Student: The target is a bacterial adenylate kinase: MIYVISGTSRSGKTMMANKILEEKKIPYMSLDWLVMGFTNGIPEYGIHDKLFPDEIAKKFWSFLKGMCENMIWTDKDYVLEGEAVLPELISELTEKYPDRIRVCFVGYTDIDIEKKVEDVKRYSTGENDWLSNKNDEYISNHITNMVEHSKMIMKDCKDYNLKYFDTSKDFIPTLNRAIDYLFECQD

The starting minibinder is: MSEGNAVYWIIVFISEDDKLSKEQKKFNIEFLMEILLHQLKNGNPKDRPIIAELYKKAEELLKSV

The predicted pose of the binder on its target:
């Protein structure tokens, strides 16, 4: 089974992936690692980590699709987590392989911007935390853009019959419901 | 350059990461080696010598993880 966790940055995707690793013993692969591989391994391909996530997802799709289709023929479970997935594109695989791929998106569409700014600063990690080193106005504007992007993803999920979990309220319980959805028996 | 070079660079990044457990490194490197093997079988035939070399390098790197 392939389990795909996507959605807006800082929505809890990595927390879900780590919880699945801890509880179900299924390791995850970050799409950020794959993007870094293209950035450094074949830069002329035009995929790099500074592109908008939707542009990355479009350029990356042929590789991601081929990778997923190869994995469907194995007896292994895989977790993929990352922002660079479009509902329109991944729905092709969920429709073709409904018993082999499960996908959910996580995001936030209605949050306290000031509280989220404080959370970015409080839970800063040194290496991957370029955002927490910016001033509050910059952080606030970036979070606002992520909220708007999350709303677009939620609408696209509805249009393509994909599951979307809004983490704006009840953050941890919502992530737990998303995990339950991914591992739900479909009898 | 081939998509095999992208996959191999990811293998190197994972192997050198100081936050991943040995178990997580091993699983992800083996996973990426399956992708190299798929590219070898189903990819552009002119890339086969390069991808085969990258696969061998990944095998050696995995032993050191």
């Amino acid at each position: 089974m392939i389990y795909v966790i996507s959605g807006t940055s800082r929505s809890g995707k990595t927390m879900m992936a780590n919880k699945i690793l801890e509880e179900k013993k299924i390791p995850y692969m970050s799409l950020d690692w794959l993007v870094m591989g293209f950035t450094n391994g074949i830069p002329e391909y035009g995929i790099h980590d500074k592109l908008f996530p939707d542009e990355i997802a479009k350029k990356f799709w042929s590789f991601l699709k081929g990778m997923c289709e190869n994995m469907i023929w194995t007896d292994k479970d895989y977790v993929l987590e990352g922002e660079a997935v479009l509902p329109e594109l991944i729905s092709e695989l969920t429709e073709k392989y409904p018993d082999r791929i499960r996908v959910c998106f996580v995001g936030y569409t209605d949050i306290d911007i000031e509280k989220k700014v404080e959370d970015v600063k409080r839970y800063s990690t040194g290496e991957n935390d370029w955002l927490s080193n910016k001033n509050d106005e910059y952080i606030s504007n970036h979070i606002t853009n992520m909220v708007e992007h999350s709303k677009m993803i939620m609408k696209d999920c509805k249009d393509y019959n994909l599951k979307y979990f809004d983490t704006s309220k009840d953050f941890i319980p919502t992530l737990n419901r998303a995990i339950d959805y991914l591992f739900e028996c479909q009898d | 350059m081939s998509e095999g070079n992208a996959v191999y660079w990811i293998i190197v990044f994972i192997s050198e990461d100081d936050k991943l457990s040995k178990e997580q490194k091993k699983f992800n490197i083996e996973f990426l080696m399956e992708i190299l093997l798929h590219q070898l079988k189903n990819g552009n035939p002119k890339d086969r010598p390069i991808i085969a070399e990258l696969y061998k390098k990944a095998e050696e790197l995995l032993k050191s993880v």

All structures and binding effects here are computed predictions, with no experimental measurement behind them.

Does the E3F variant show enhanced predicted affinity over the starting design?

Tutor: No, diminished. E3, in the binder's first helix, lies against the target's F38 and F63. An aromatic neighbor might seem to suit them, but the variant has no reliable pose, so the cause is uncertain.

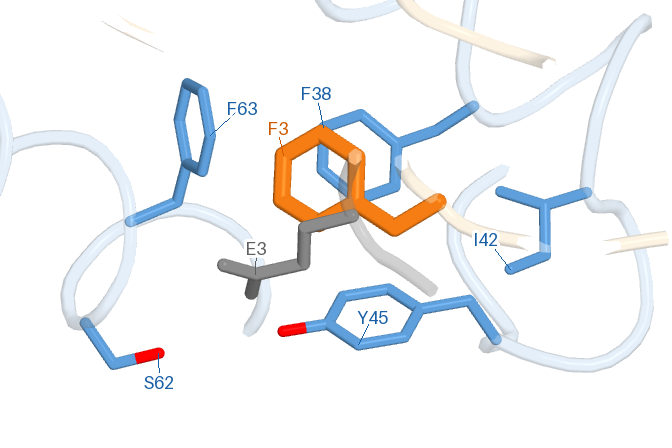
E3F near the target's F38 and F63, with the old side chain gray, the new one orange and target residues blue. Throughout, dashed lines are the polar contacts of just the one model drawn; the text goes by what most predictions agree on, which may be fewer bonds.

Student: Does A6H raise, lower or preserve predicted binding?

Tutor: It lowers it. A6, a turn further along, nestles against the target's F38 and I42. Histidine may be too bulky or polar there, though the model cannot place this variant with confidence.

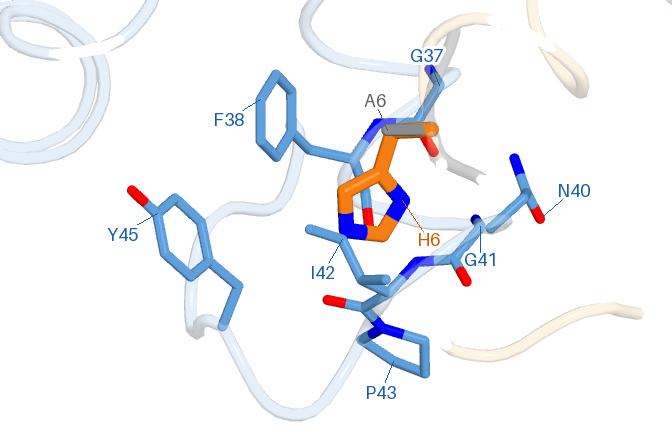
A6H, overlaid on the earlier pose, near the target's F38 and I42.

Student: Does N28L leave predicted binding unchanged?

Tutor: No, it goes down sharply. N28, in the second helix, hydrogen-bonds to the backbone of the target's Y28 and touches M29 and W33. No trustworthy pose emerges, but leucine's side chain cannot make that bond, which may explain the loss.

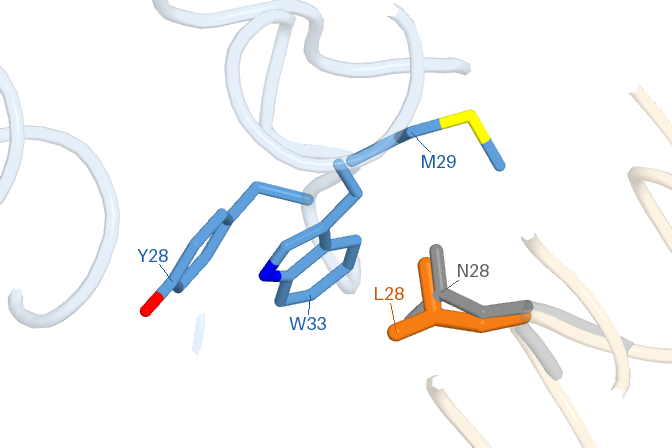
N28L, overlaid on the earlier pose, beside the target's Y28, M29 and W33.

Student: My claim is that I35F is a better predicted binder than the starting design. Do you agree?

Tutor: I agree, it is far better in the model. In the second helix, I35 reaches only the target's M67, whereas phenylalanine spans F63, G66, M67 and N70. Glycine has no side chain, so G66 probably leaves a hollow that a flat ring can cover. Contacts along the binder's first helix shift too. This variant becomes the baseline.

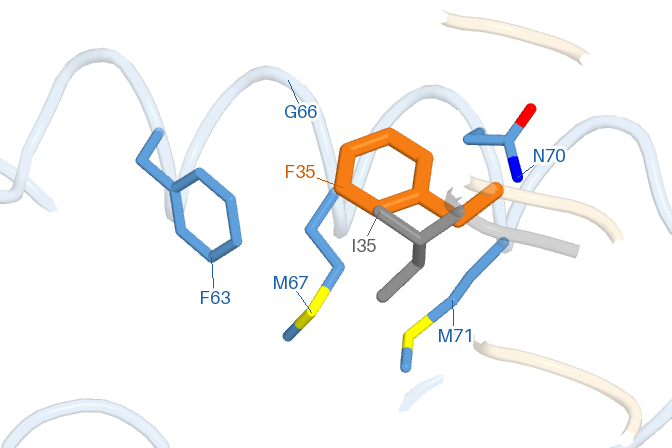
I35F beside the target's F63, G66, M67 and N70.

Student: Does V7L enhance predicted affinity over that baseline?

Tutor: No, it greatly diminishes it. V7, in the first helix, rests on the target's F63. The longer leucine may crowd that ring, but there is no dependable pose to confirm it.

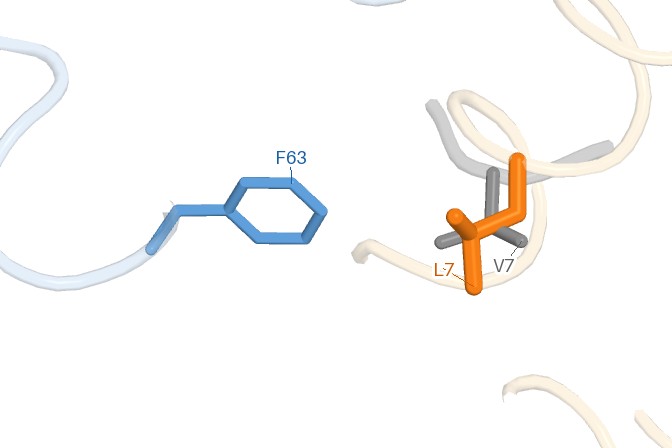
V7L beside the target's F63.

Student: Would F35T raise, lower or preserve modelled binding?

Tutor: It lowers it substantially. The ring's contacts with the target's F63, G66, M67 and N70 vanish, and threonine holds no consistent contact of its own. It is probably too short to cross the gap.

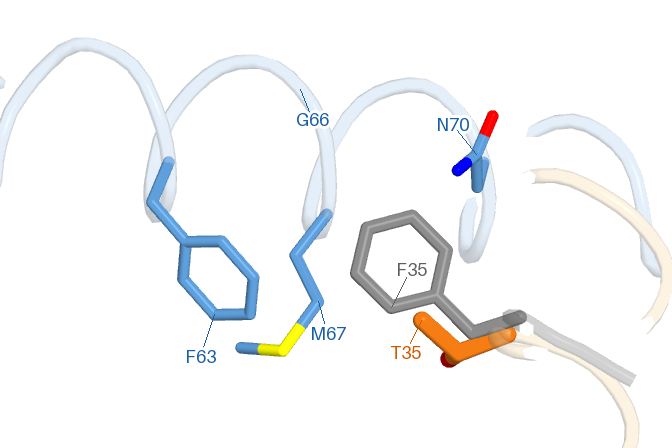
F35T with the target's F63, G66, M67 and N70.

Student: Is predicted binding unchanged by N28V?

Tutor: No, it falls steeply. Valine touches the target's W33 but gives up the hydrogen bond to the Y28 backbone. A nonpolar contact seems a poor trade for satisfying that backbone group.

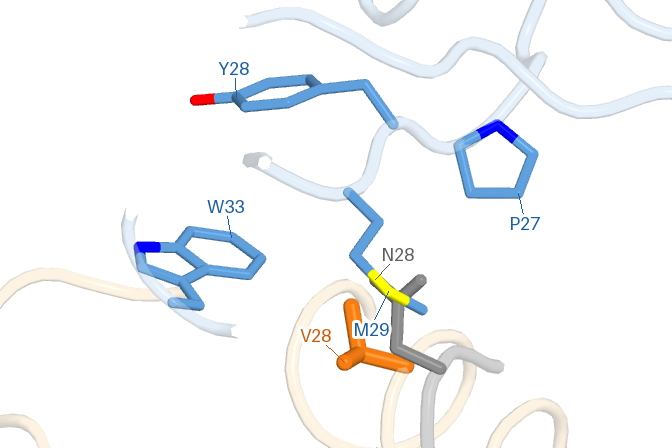
N28V near the target's Y28 and W33.

Student: Suppose I claim F31I is predicted to bind better than the baseline.

Tutor: I disagree; it is predicted to bind worse. F31, in the second helix, sits among the target's M29, M67, M71 and Y78. Isoleucine keeps Y78 and picks up K76, but loses all three methionines. Their flexible, sulfur-containing side chains fit well around aromatic rings, which is probably what is missed.

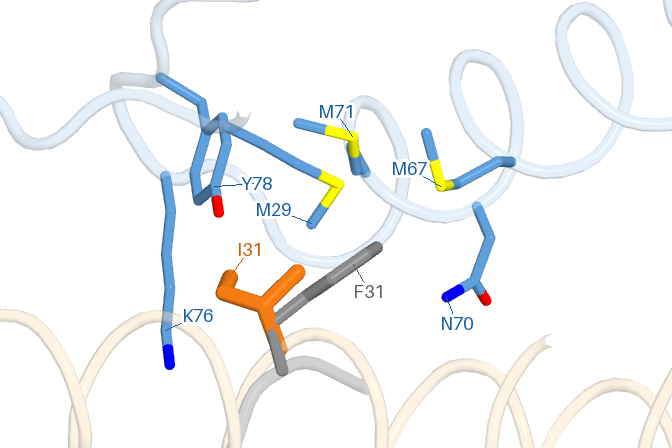
F31I among the target's M29, M67, M71, K76 and Y78.

Student: Does the F31L variant show enhanced computed affinity?

Tutor: No, it is strongly diminished. Leucine retains the target's M29, M71 and Y78 but loses M67. Both aliphatic replacements miss M67, suggesting that the ring's reach matters. The contacts do not explain why leucine fares worse than isoleucine.

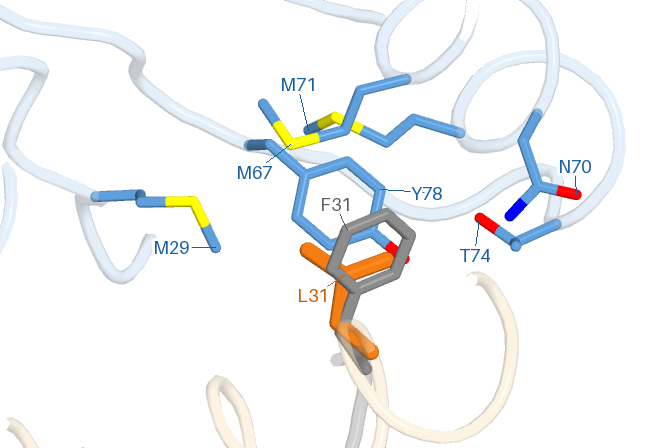
F31L among the target's M29, M67, M71 and Y78.

Student: Tell me whether F35N raises, lowers or preserves predicted binding.

Tutor: It lowers it by a wide margin. Asparagine only grazes the target's F63, M67 and N70, and loses G66. A small polar amide seems unable to replace the ring's broad nonpolar face.

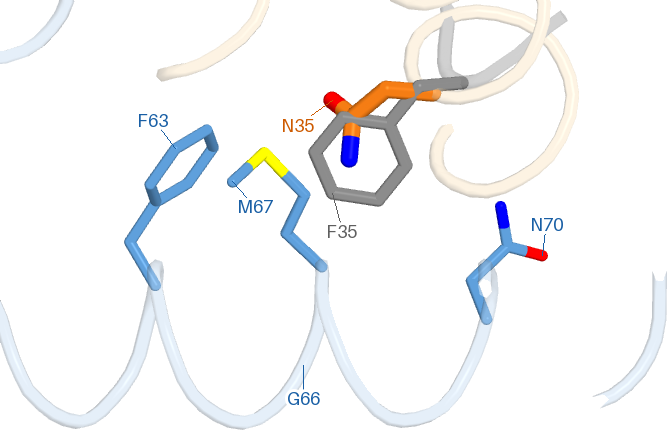
F35N with the target's F63, G66, M67 and N70.

Student: Does E3I leave modelled binding where it is?

Tutor: No, it drops considerably. In this baseline, E3 touches the target's I42, Y45 and F63, while isoleucine touches F38 and F63. The binder's F35 also slips off the target's G66. Both hydrophobic swaps here lose ground, perhaps because a flexible, charged residue better suits the start of this helix.

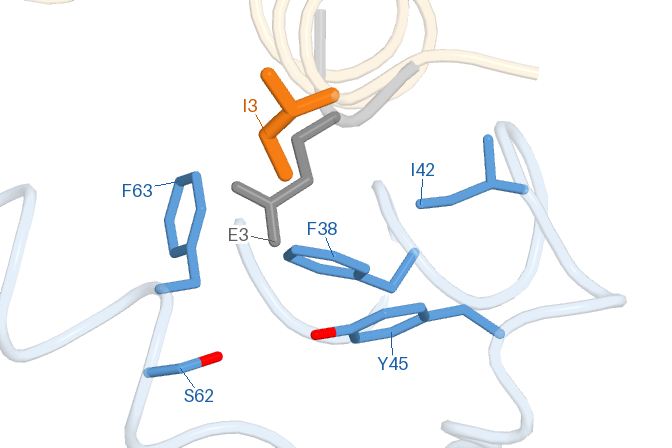
E3I near the target's F38, I42, Y45 and F63.

Student: N28I is a better predicted binder than the baseline: agree or disagree?

Tutor: Disagree; it comes out far worse, and its pose is uncertain. Like leucine and valine, isoleucine has no side-chain group to bond with the backbone of the target's Y28. That shared lack is the likeliest explanation.

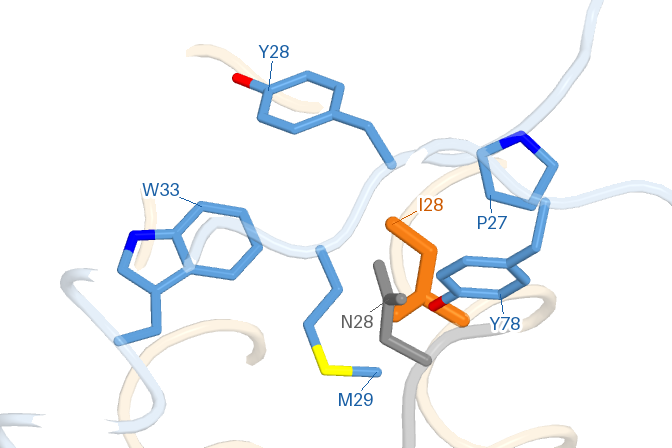
N28I near the target's Y28, M29 and W33.

Student: Is predicted affinity enhanced in the I10V variant?

Tutor: No, diminished. In the first helix, both residues touch the target's W33 and L34. Valine is one carbon smaller and may fill the space less snugly. The binder's E3 and A6 also lose the target's I42, though M1 gains it.

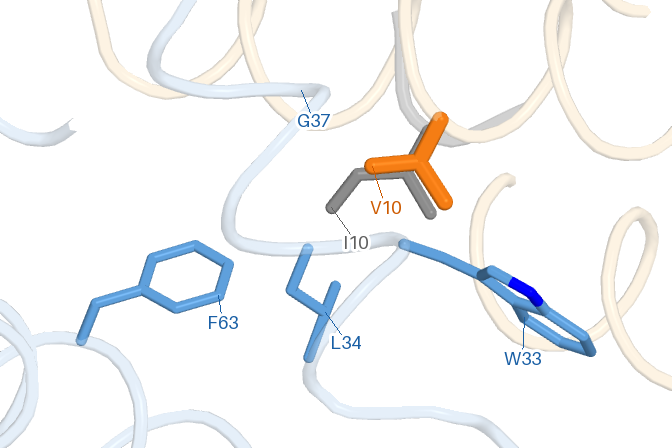
I10V against the target's W33 and L34.

Student: Should I expect F31H to raise, lower or preserve binding?

Tutor: Expect it to lower binding greatly. The model settles on no convincing pose. Histidine is aromatic, but smaller and more polar than phenylalanine, so it probably suits the target's M29, M67, M71 and Y78 poorly.

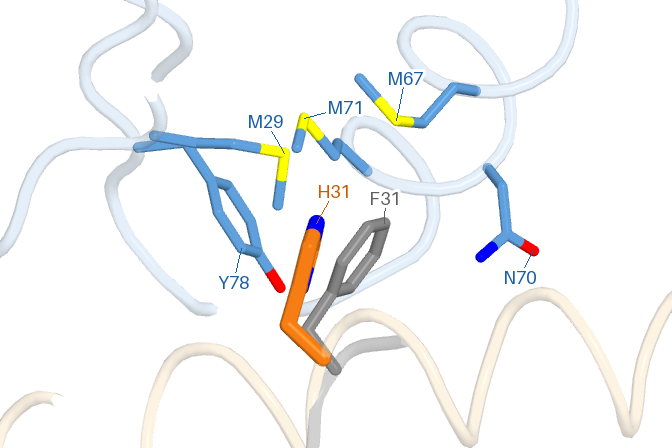
F31H, overlaid on the earlier pose, among the target's M29, M67, M71 and Y78.

Student: Does F35Y leave computed binding unchanged?

Tutor: No, it goes down, though less than with threonine or asparagine. Tyrosine keeps the target's F63, G66, M67 and N70 and adds a hydrogen bond to the M67 backbone. That bond may not repay the cost of pulling a hydroxyl out of water. The binder's E3 also loses the target's I42.

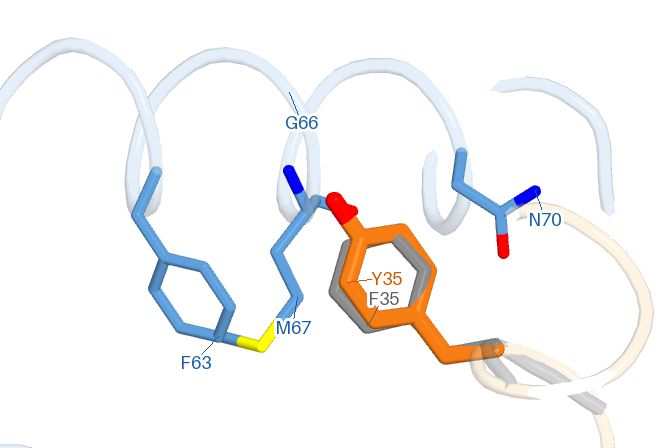
F35Y beside the target's F63, G66, M67 and N70.

Student: I claim L20I beats the baseline in predicted binding. Do you agree?

Tutor: I agree, it is predicted to bind better. Position 20 lies in the loop between the binder's first two helices, and both residues touch the target's W33. The gain appears nearby: the binder's Q24 now meets the target's P27 and Y28 and hydrogen-bonds to the Y28 backbone. Isoleucine's branching may reshape the loop enough to bring Q24 in. The baseline now carries I35F and L20I.

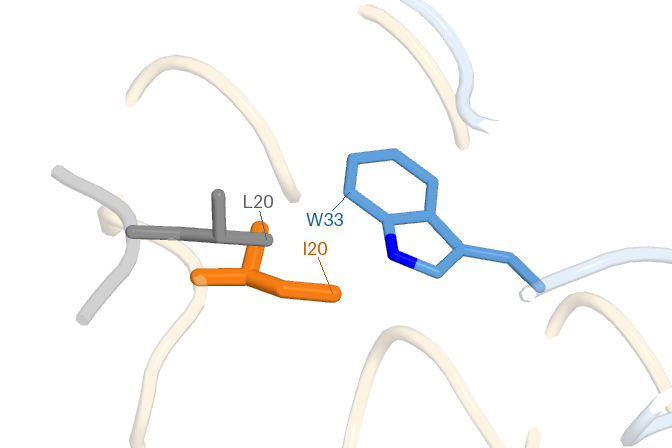
L20I against the target's W33.

Student: Does A6P show enhanced predicted affinity over this baseline?

Tutor: No, it is much diminished. Proline keeps alanine's contacts with the target's F38 and F63 and adds I42, while the binder's E3 loses F63. Proline lacks a backbone NH and may distort the first helix, outweighing the added contact.

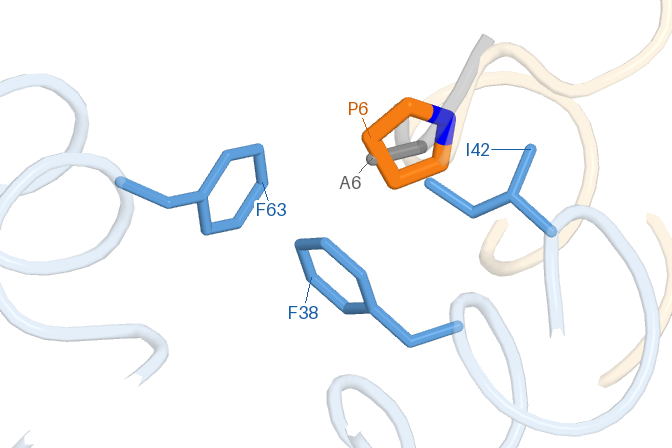
A6P near the target's F38, I42 and F63.

Student: Does Q24L raise, lower or preserve predicted binding?

Tutor: It roughly preserves it. Early in the second helix, leucine keeps the target's L21, P27 and Y28 and adds W33, but loses the bond to the Y28 backbone. The binder's N28 also gains a hydrogen bond to the target's Y78. These changes may cancel, and the baseline keeps Q24.

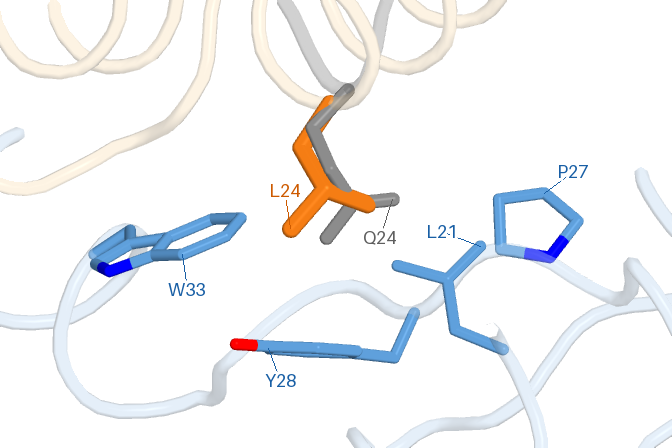
Q24L beside the target's L21, P27, Y28 and W33.

Student: Which design is best overall?

Tutor: The one with I35F and L20I, which has a confidently modelled interface and is predicted to bind far better than the start: MSEGNAVYWIIVFISEDDKISKEQKKFNIEFLMEFLLHQLKNGNPKDRPIIAELYKKAEELLKSV

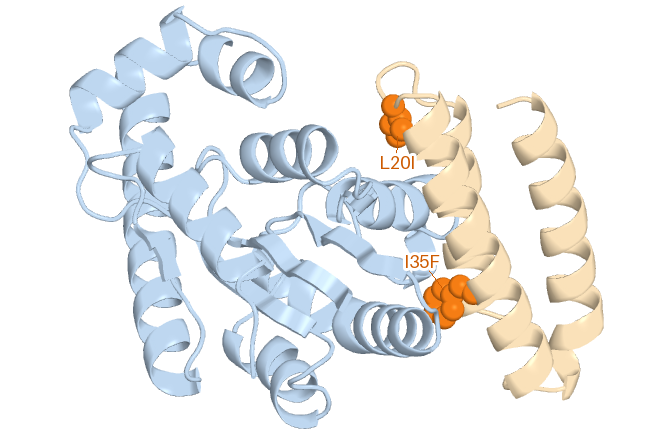
The final complex, with the target pale blue, the binder pale orange, and the side chains changed by L20I and I35F as orange spheres.

Student: So what does this target want from a binder?

Tutor: The predictions favor a mostly hydrophobic face with a polar anchor. On the binder's second helix, they favor phenylalanine at 31, among the target's M29, M67, M71 and Y78, and at 35, across F63, G66, M67 and N70. The anchor is asparagine at 28, bonded to the backbone of the target's Y28. Position 24 accepts glutamine or leucine.

On the first helix, they favor glutamate at 3, compact alanine and valine at 6 and 7 near the target's F63, and isoleucine at 10. Isoleucine also suits loop position 20, against the target's W33.

They argue against smaller or more polar residues at 31 and 35, hydrophobic swaps at 3 and 28, histidine or proline at 6, leucine at 7 and valine at 10. An extra contact or hydrogen bond does not by itself improve predicted binding.